The target is a GFA family protein from Pseudomonadota. The site is a patch of strands with adjoining loops and short helices, and the binder is a nanobody, numbered sequentially along its chain. No experiment backs what follows: structures and binding outcomes alike are predictions.

Target sequence: MIGSCLCEQVRFEVRGHLPDFYQCHCSKCRKVTGSSKNTGTLVENSQFSWLSGEPLVRLYVKDTGYHSAFCSCCGSVMPNPLRDGSGYWIPAGALDVDQSDAGLKVAIHLCVADKAIWDEAGKTPKQYRNCPDIRQLRDDLSK

Starting nanobody: QVQLQESGGGLVQPGGSLRLSCAASGTTYRLEMVGWYRQAPGKERELVASIIGDDITEYAESVEGRFTISRDNVKNTLYLQMNSLKPEDTAMYYCRDILRASWGQGTQVTVSS

Predicted structure:
């Protein structure tokens, strides 16, 4: 499976079986993604290769050891090494998924005690098949 | 492209010491996560020690207390001080830019009487 950053200069490959995803709700993951949670999985060193653009990948390291890799050109979160050097964490959003990948799912939620207050469980939010017109979106949000 | 070159390997008696060096070139920035791996004959390549940022280190259980990883950010050089060497430490030792998944060529360490 291939993945890439938003500017497409960084590209990577995950070979073999891709494990199910997990979602982490902790505040660090919310800050790194700018979102409700971080979705990813873990692969072994033998499964992972950079295809292009790896010199553009940089790593932020917090004093606690938390770290996050990103494309220095566009800011997209990129795969980062696991702390023990055994493999790589793969951001689900960076994967170039197509219809043949229909088996991918979230199997585990982490740190749900820290979940964002806007992150609704048990209710199905309104769904748009495609991106709506901005006016339509604004009307729906004002209700 | 980052280029990695190991040095400092050799033949040493049990209980002896060696210091491995890894010079990094082809970059203007500090490598964020780097480490030493080793591969003994017939075995898989395994992490020996790593350093993230300035001072966050990890060691394999088999080398903890005997080996010390360190770095000189000015020279862009990674070190592995290996003390109290045992025959089971015999392996090819590799430097790695772990973030970018790139390897050096390796340096042989042989511990025998």
């Amino acid at each position: 499976m291939i993945g890439s950053c938003l500017c497409e200069q960084v590209r990577f490959e995950v070979r073999g079986h891709l494990p199910d995803f997990y979602q982490c709700h902790c505040s660090k993951c919310r800050k790194v993604t700018g979102s409700s949670k971080n979705t990813g999985t873990l692969v072994e060193n033998s499964q992972f290769s950079w295809l292009s653009g790896e010199p553009l990948v940089r790593l932020y390291v917090k004093d606690t050891g938390y770290h996050s890799a990103f494309c220095s050109c566009c800011g997209s979160v990129m795969p980062n090494p696991l702390r023990d050097g055994s493999g790589y964490w793969i951001p689900a959003g960076a994967l170039d998924v197509d219809q043949s990948d229909a088996g991918l799912k979230v199997a585990i939620h982490l740190c749900v005690a820290d979940k964002a207050i806007w992150d609704e469980a048990g209710k199905t939010p309104k769904q748009y098949r495609n991106c709506p017109d901005i006016r339509q979106l604004r009307d729906d949000l004002s209700k | 492209q980052v280029q990695l070159q190991e040095s400092g390997g050799g033949l040493v008696q049990p209980g002896g010491s060696l210091r491995l060096s890894c010079a990094a070139s082809g970059t203007t920035y500090r490598l964020e996560m780097v480490g030493w791996y080793r591969q003994a004959p017939g075995k898989e390549r395994e992490l020996v020690a790593s350093i993230i940022g300035d001072d966050i280190t990890e060691y394999a259980e088999s080398v903890e207390g005997r080996f010390t990883i360190s770095r000189d950010n000015v020279k862009n050089t990674l070190y592995l001080q290996m003390n109290s060497l045992k025959p089971e430490d015999t392996a090819m030792y590799y430097c790695r830019d772990i973030l970018r998944a790139s390897w050096g060529q390796g340096t042989q360490v042989t511990v025998s009487s």

Each candidate makes one or two replacements in the working design, the best nanobody so far, and is compared with it.

What does Y29F do in CDR1? Predicted binding is much weaker. The binder's Y29 lies against target R58, and with F29 the nanobody cannot be placed reliably. Only a hydroxyl is removed, and the contacts do not explain so large an effect.

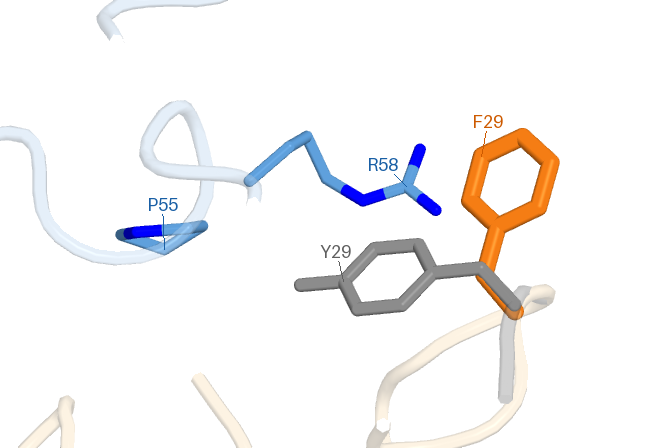
Y29F, overlaid on the earlier pose near target P55 and R58, with the old side chain gray, the new one orange and target residues blue. Here and below, any dashes link polar atoms that lie close in one sampled model; the text goes by what most predictions agree on, which may be fewer bonds.

How does L99F fare in CDR3? It comes out far behind in the prediction. L99 nestles among target V57, R58, L59 and P81 while its backbone hydrogen-bonds to target W50. The candidate has no dependable pose, perhaps because a rigid ring suits that space poorly.

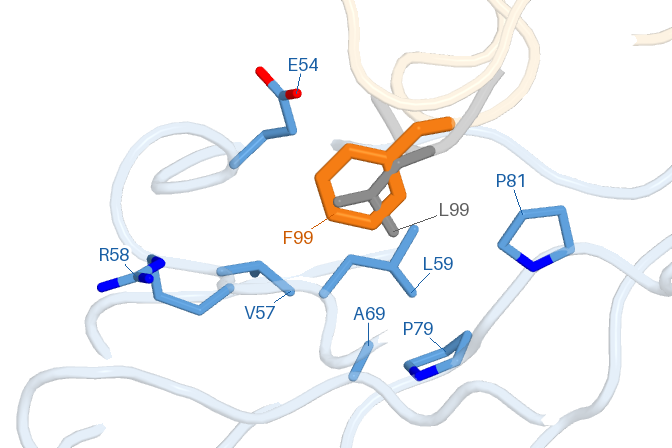
L99F beside target V57, R58, L59 and P81.

What happens with M33Y in CDR1 and E58D in CDR2? Predicted binding is stronger, and both replacements enter the working design. M33 touches target P81 and R83, whereas Y33 spreads across target L59, H67 and P81. The shorter D58 keeps the salt bridge to target R83. The ring's broader coverage may help, but the credit cannot be divided between the replacements.

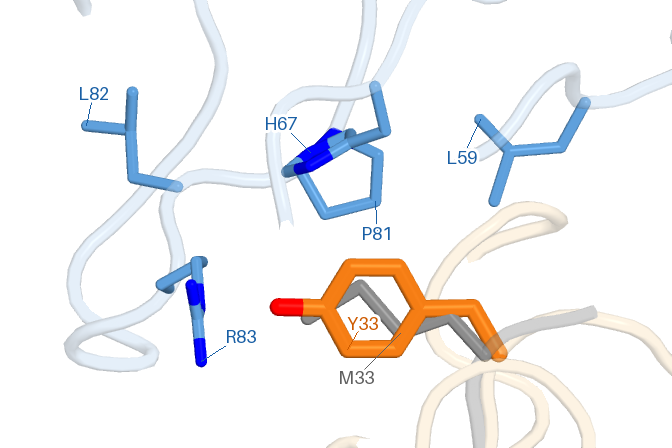
M33Y with target L59, H67, P81 and R83.

What about L99T with R100N, both in CDR3? The pair is computed to be strongly unfavorable. L99 supplies nonpolar contact, and R100 hydrogen-bonds to the backbone of target E54 and V57. With shorter, polar side chains in their place, no trustworthy pose emerges. Either replacement could be responsible.

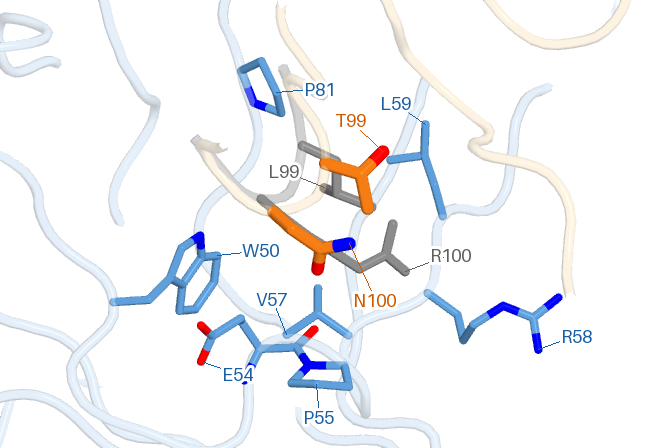
L99T and R100N, overlaid on the earlier pose near target W50, E54, V57 and L59.

What does Y29F do alongside Y33 and D58? It comes out ahead in the prediction and is kept. In this background Y29 rests on target P55, while F29 meets target R58. The binder's E32 also regains a hydrogen bond to the backbone of target L59, missing since Y33 and D58 arrived. The reversal suggests that this replacement's effect depends on the surrounding binder residues.

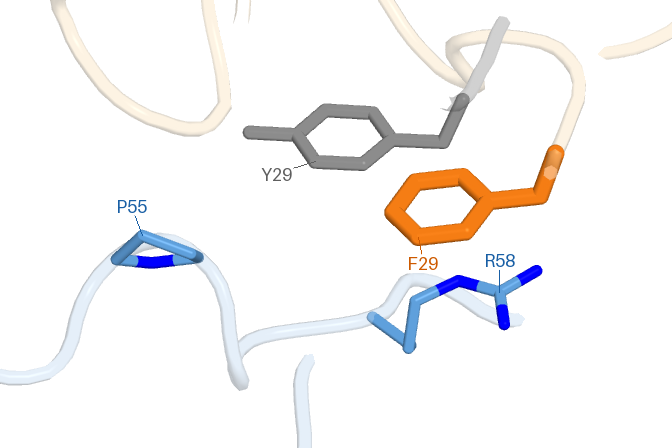
Y29F next to target P55 and R58.

And L99F in this working design? Predicted binding is again much weaker. This time there is a pose, in which F99 keeps leucine's contacts and adds target P81. However, E32 and R100 lose their hydrogen bonds to the backbone of target L59 and V57. The larger ring may unsettle its neighbors at a cost that extra contact cannot repay.

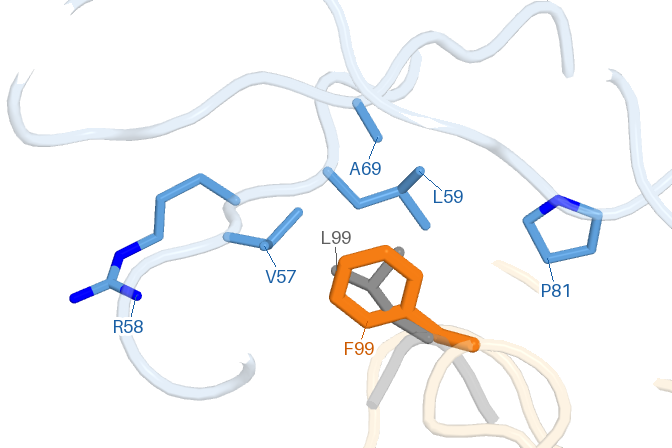
L99F among target V57, R58, L59, A69 and P81.

How do E32A in CDR1 and D58F in CDR2 fare together? They are computed to be unfavorable. A32 still touches target L59 but gives up the hydrogen bond to its backbone and the salt bridge to target R58. F58 lies against target D84 instead of pairing with target R83. Losing the acidic partners of these arginines is a plausible cause, though their shares are unknown.

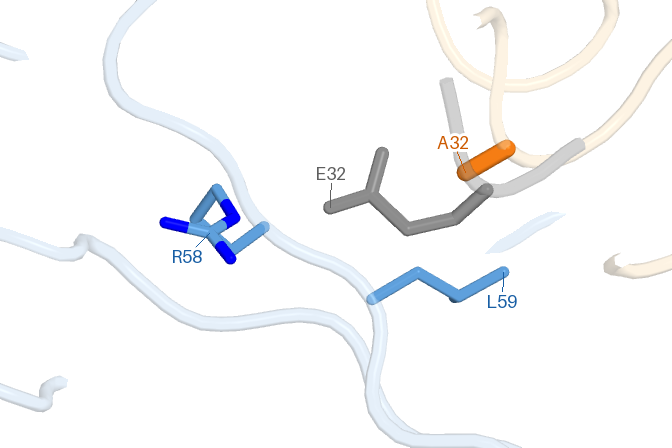
E32A facing target R58 and L59.

What follows from D54R in CDR2? Predicted binding is stronger, so R54 is carried forward. Neither side chain makes lasting contact with the target. Elsewhere, L99 regains target P81 and A101 meets target F48, while I52 leaves target L59 and H67. Any benefit seems indirect, and the contacts do not settle its origin.

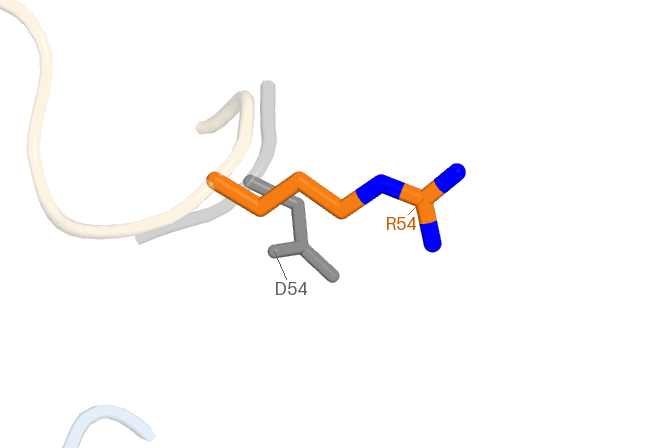
D54R, with no target residue near enough to draw.

What of Y33F in CDR1 combined with I52E in CDR2? This candidate falls far behind in the prediction. F33 keeps the tyrosine's contacts. I52 sits against target V61 and R83, whereas E52 keeps V61, leaves R83 and hydrogen-bonds to target H67. The binder's D58 also loses its salt bridge to target R83. The new acid may disturb this region, but the missing hydroxyl cannot be ruled out.

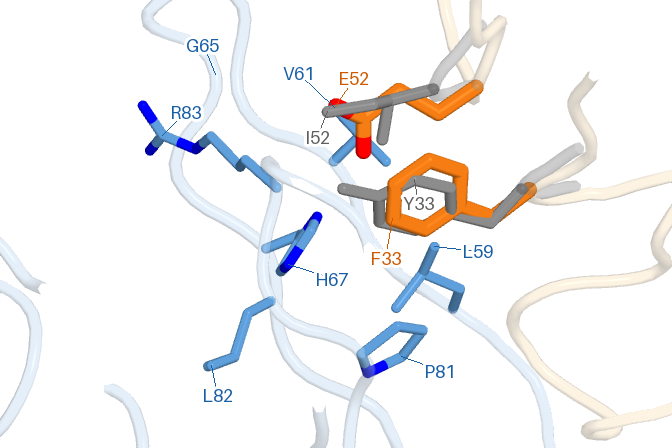
Y33F and I52E near target L59, V61, H67, P81 and R83.

How does Y33V do when paired with I56V in CDR2? Predicted binding is much weaker. V33 retains target L59 and P81 but no longer reaches target H67. I56 lies along the target loop at D63 and G65, while V56 only grazes target V61 and R83. Both side chains shrink, so lost coverage at either position could account for the result.

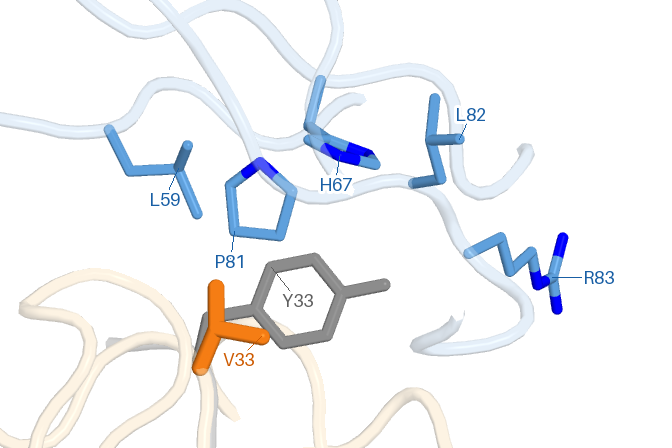
Y33V beside target L59, H67 and P81.

What is the effect of A101S in CDR3? It is computed to be strongly unfavorable. A101 rests its methyl group against target F48, while S101 merely brushes target W50 and Y88. Farther off, E32 loses its salt bridge to target R58, and framework Y37 loses its hydrogen bond to the backbone of target G85. A hydroxyl may suit this aromatic corner poorly and shift the whole nanobody.

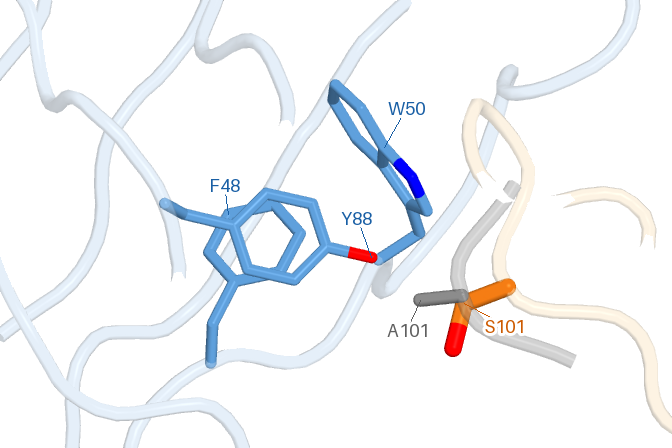
A101S near target F48, W50 and Y88.

What does R100M do in CDR3? Predicted binding is far weaker. R100 lies along target E54 and hydrogen-bonds to the backbone of target V57, and with M100 the placement becomes uncertain. Methionine is long and flexible but lacks arginine's charge and side-chain hydrogen-bond donors, which suggests that length alone is insufficient.

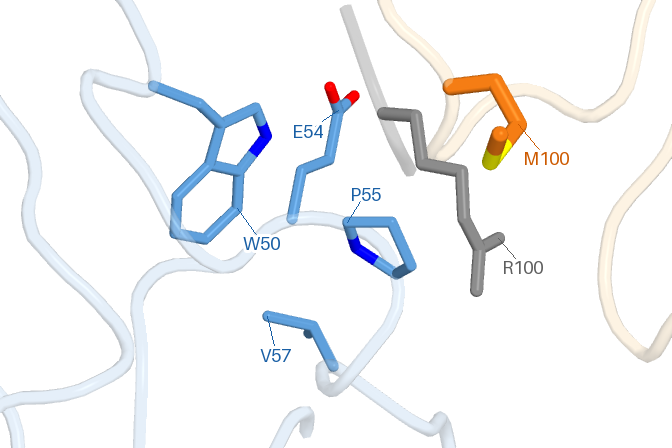
R100M with target W50, E54, P55 and V57.

How about E32T with D58S? The pair comes out behind in the prediction. T32 only skims target L59, and S58 has no persistent partner, so the salt bridges to target R58 and R83 vanish. Y33 also moves off target L59 and H67. Small polar groups apparently do not substitute for the acids, though again the replacements are not separated.

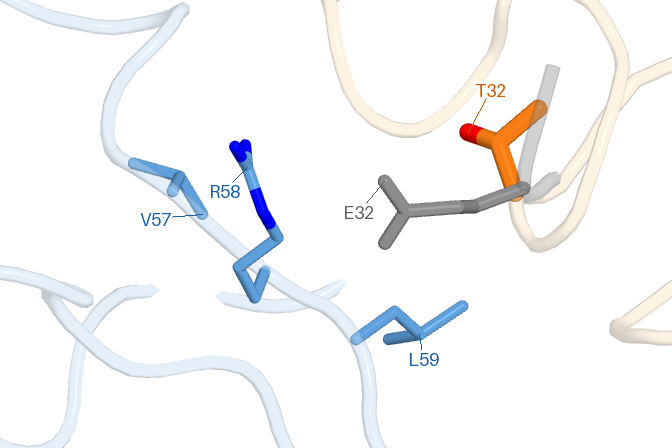
E32T near target V57, R58 and L59.

What happens with I56P in CDR2? The computed effect is strongly unfavorable. The isoleucine's contact with target D63 and G65 disappears, leaving P56 in only faint contact with target R83. Proline has less reach and restricts the backbone, and either property could matter.

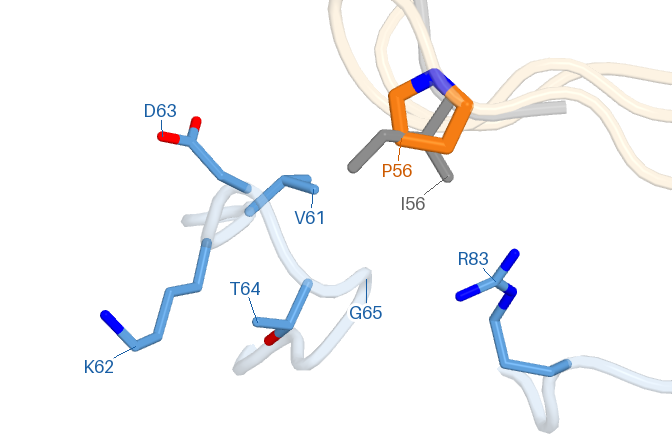
I56P beside target D63, G65 and R83.

What does I52R do in CDR2? Predicted binding is essentially unchanged, and I52 stays. R52 keeps target V61, extends to target L59, and hydrogen-bonds to target H67 and the backbone of G65. It also brings positive charge close to target R83, while A101 loses target F48. These gains and costs may cancel.

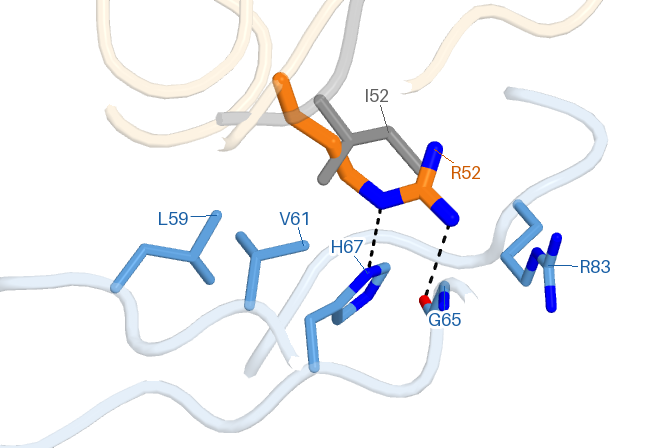
I52R among target L59, V61, G65, H67 and R83.

The best design overall carries Y29F, M33Y, D54R and E58D. Its predicted binding is much stronger than that of the starting nanobody, with moderate confidence in the modelled interface.

Final nanobody: QVQLQESGGGLVQPGGSLRLSCAASGTTFRLEYVGWYRQAPGKERELVASIIGRDITDYAESVEGRFTISRDNVKNTLYLQMNSLKPEDTAMYYCRDILRASWGQGTQVTVSS

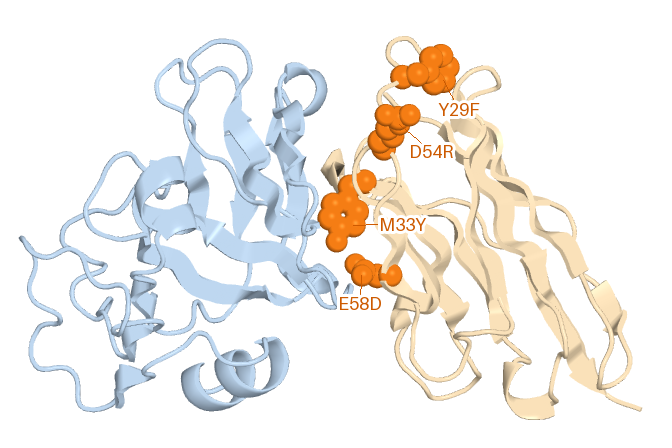
The final complex, with the target pale blue, the binder pale orange and side chains that differ from the start as orange spheres.

Against this target, the predictions favor a CDR3 with leucine at 99 against target V57, L59 and P81, arginine at 100 beside target E54, and alanine at 101 against target F48. The binder's R96 and I98 hydrogen-bond near this patch, both to target Y88, and framework Y37 and L47 meet the target's D84–G85 loop, but these four positions remain untested.

In CDR1 and CDR2, the predictions favor acids at 32 and 58 facing target R58 and R83, and tyrosine at 33 across target L59, H67 and P81, although this evidence comes from paired replacements. Isoleucine suits position 56 against the target's D63–G65 loop, and position 52 accepts isoleucine or arginine. R54 helps without a steady contact, and F29 helps only in the background containing Y33 and D58.

The predictions disfavor phenylalanine at 99, methionine at 100, serine at 101, proline at 56 and removing both acids. Added contacts alone are a poor guide, since they can come at the expense of the backbone hydrogen bonds and salt bridges around them.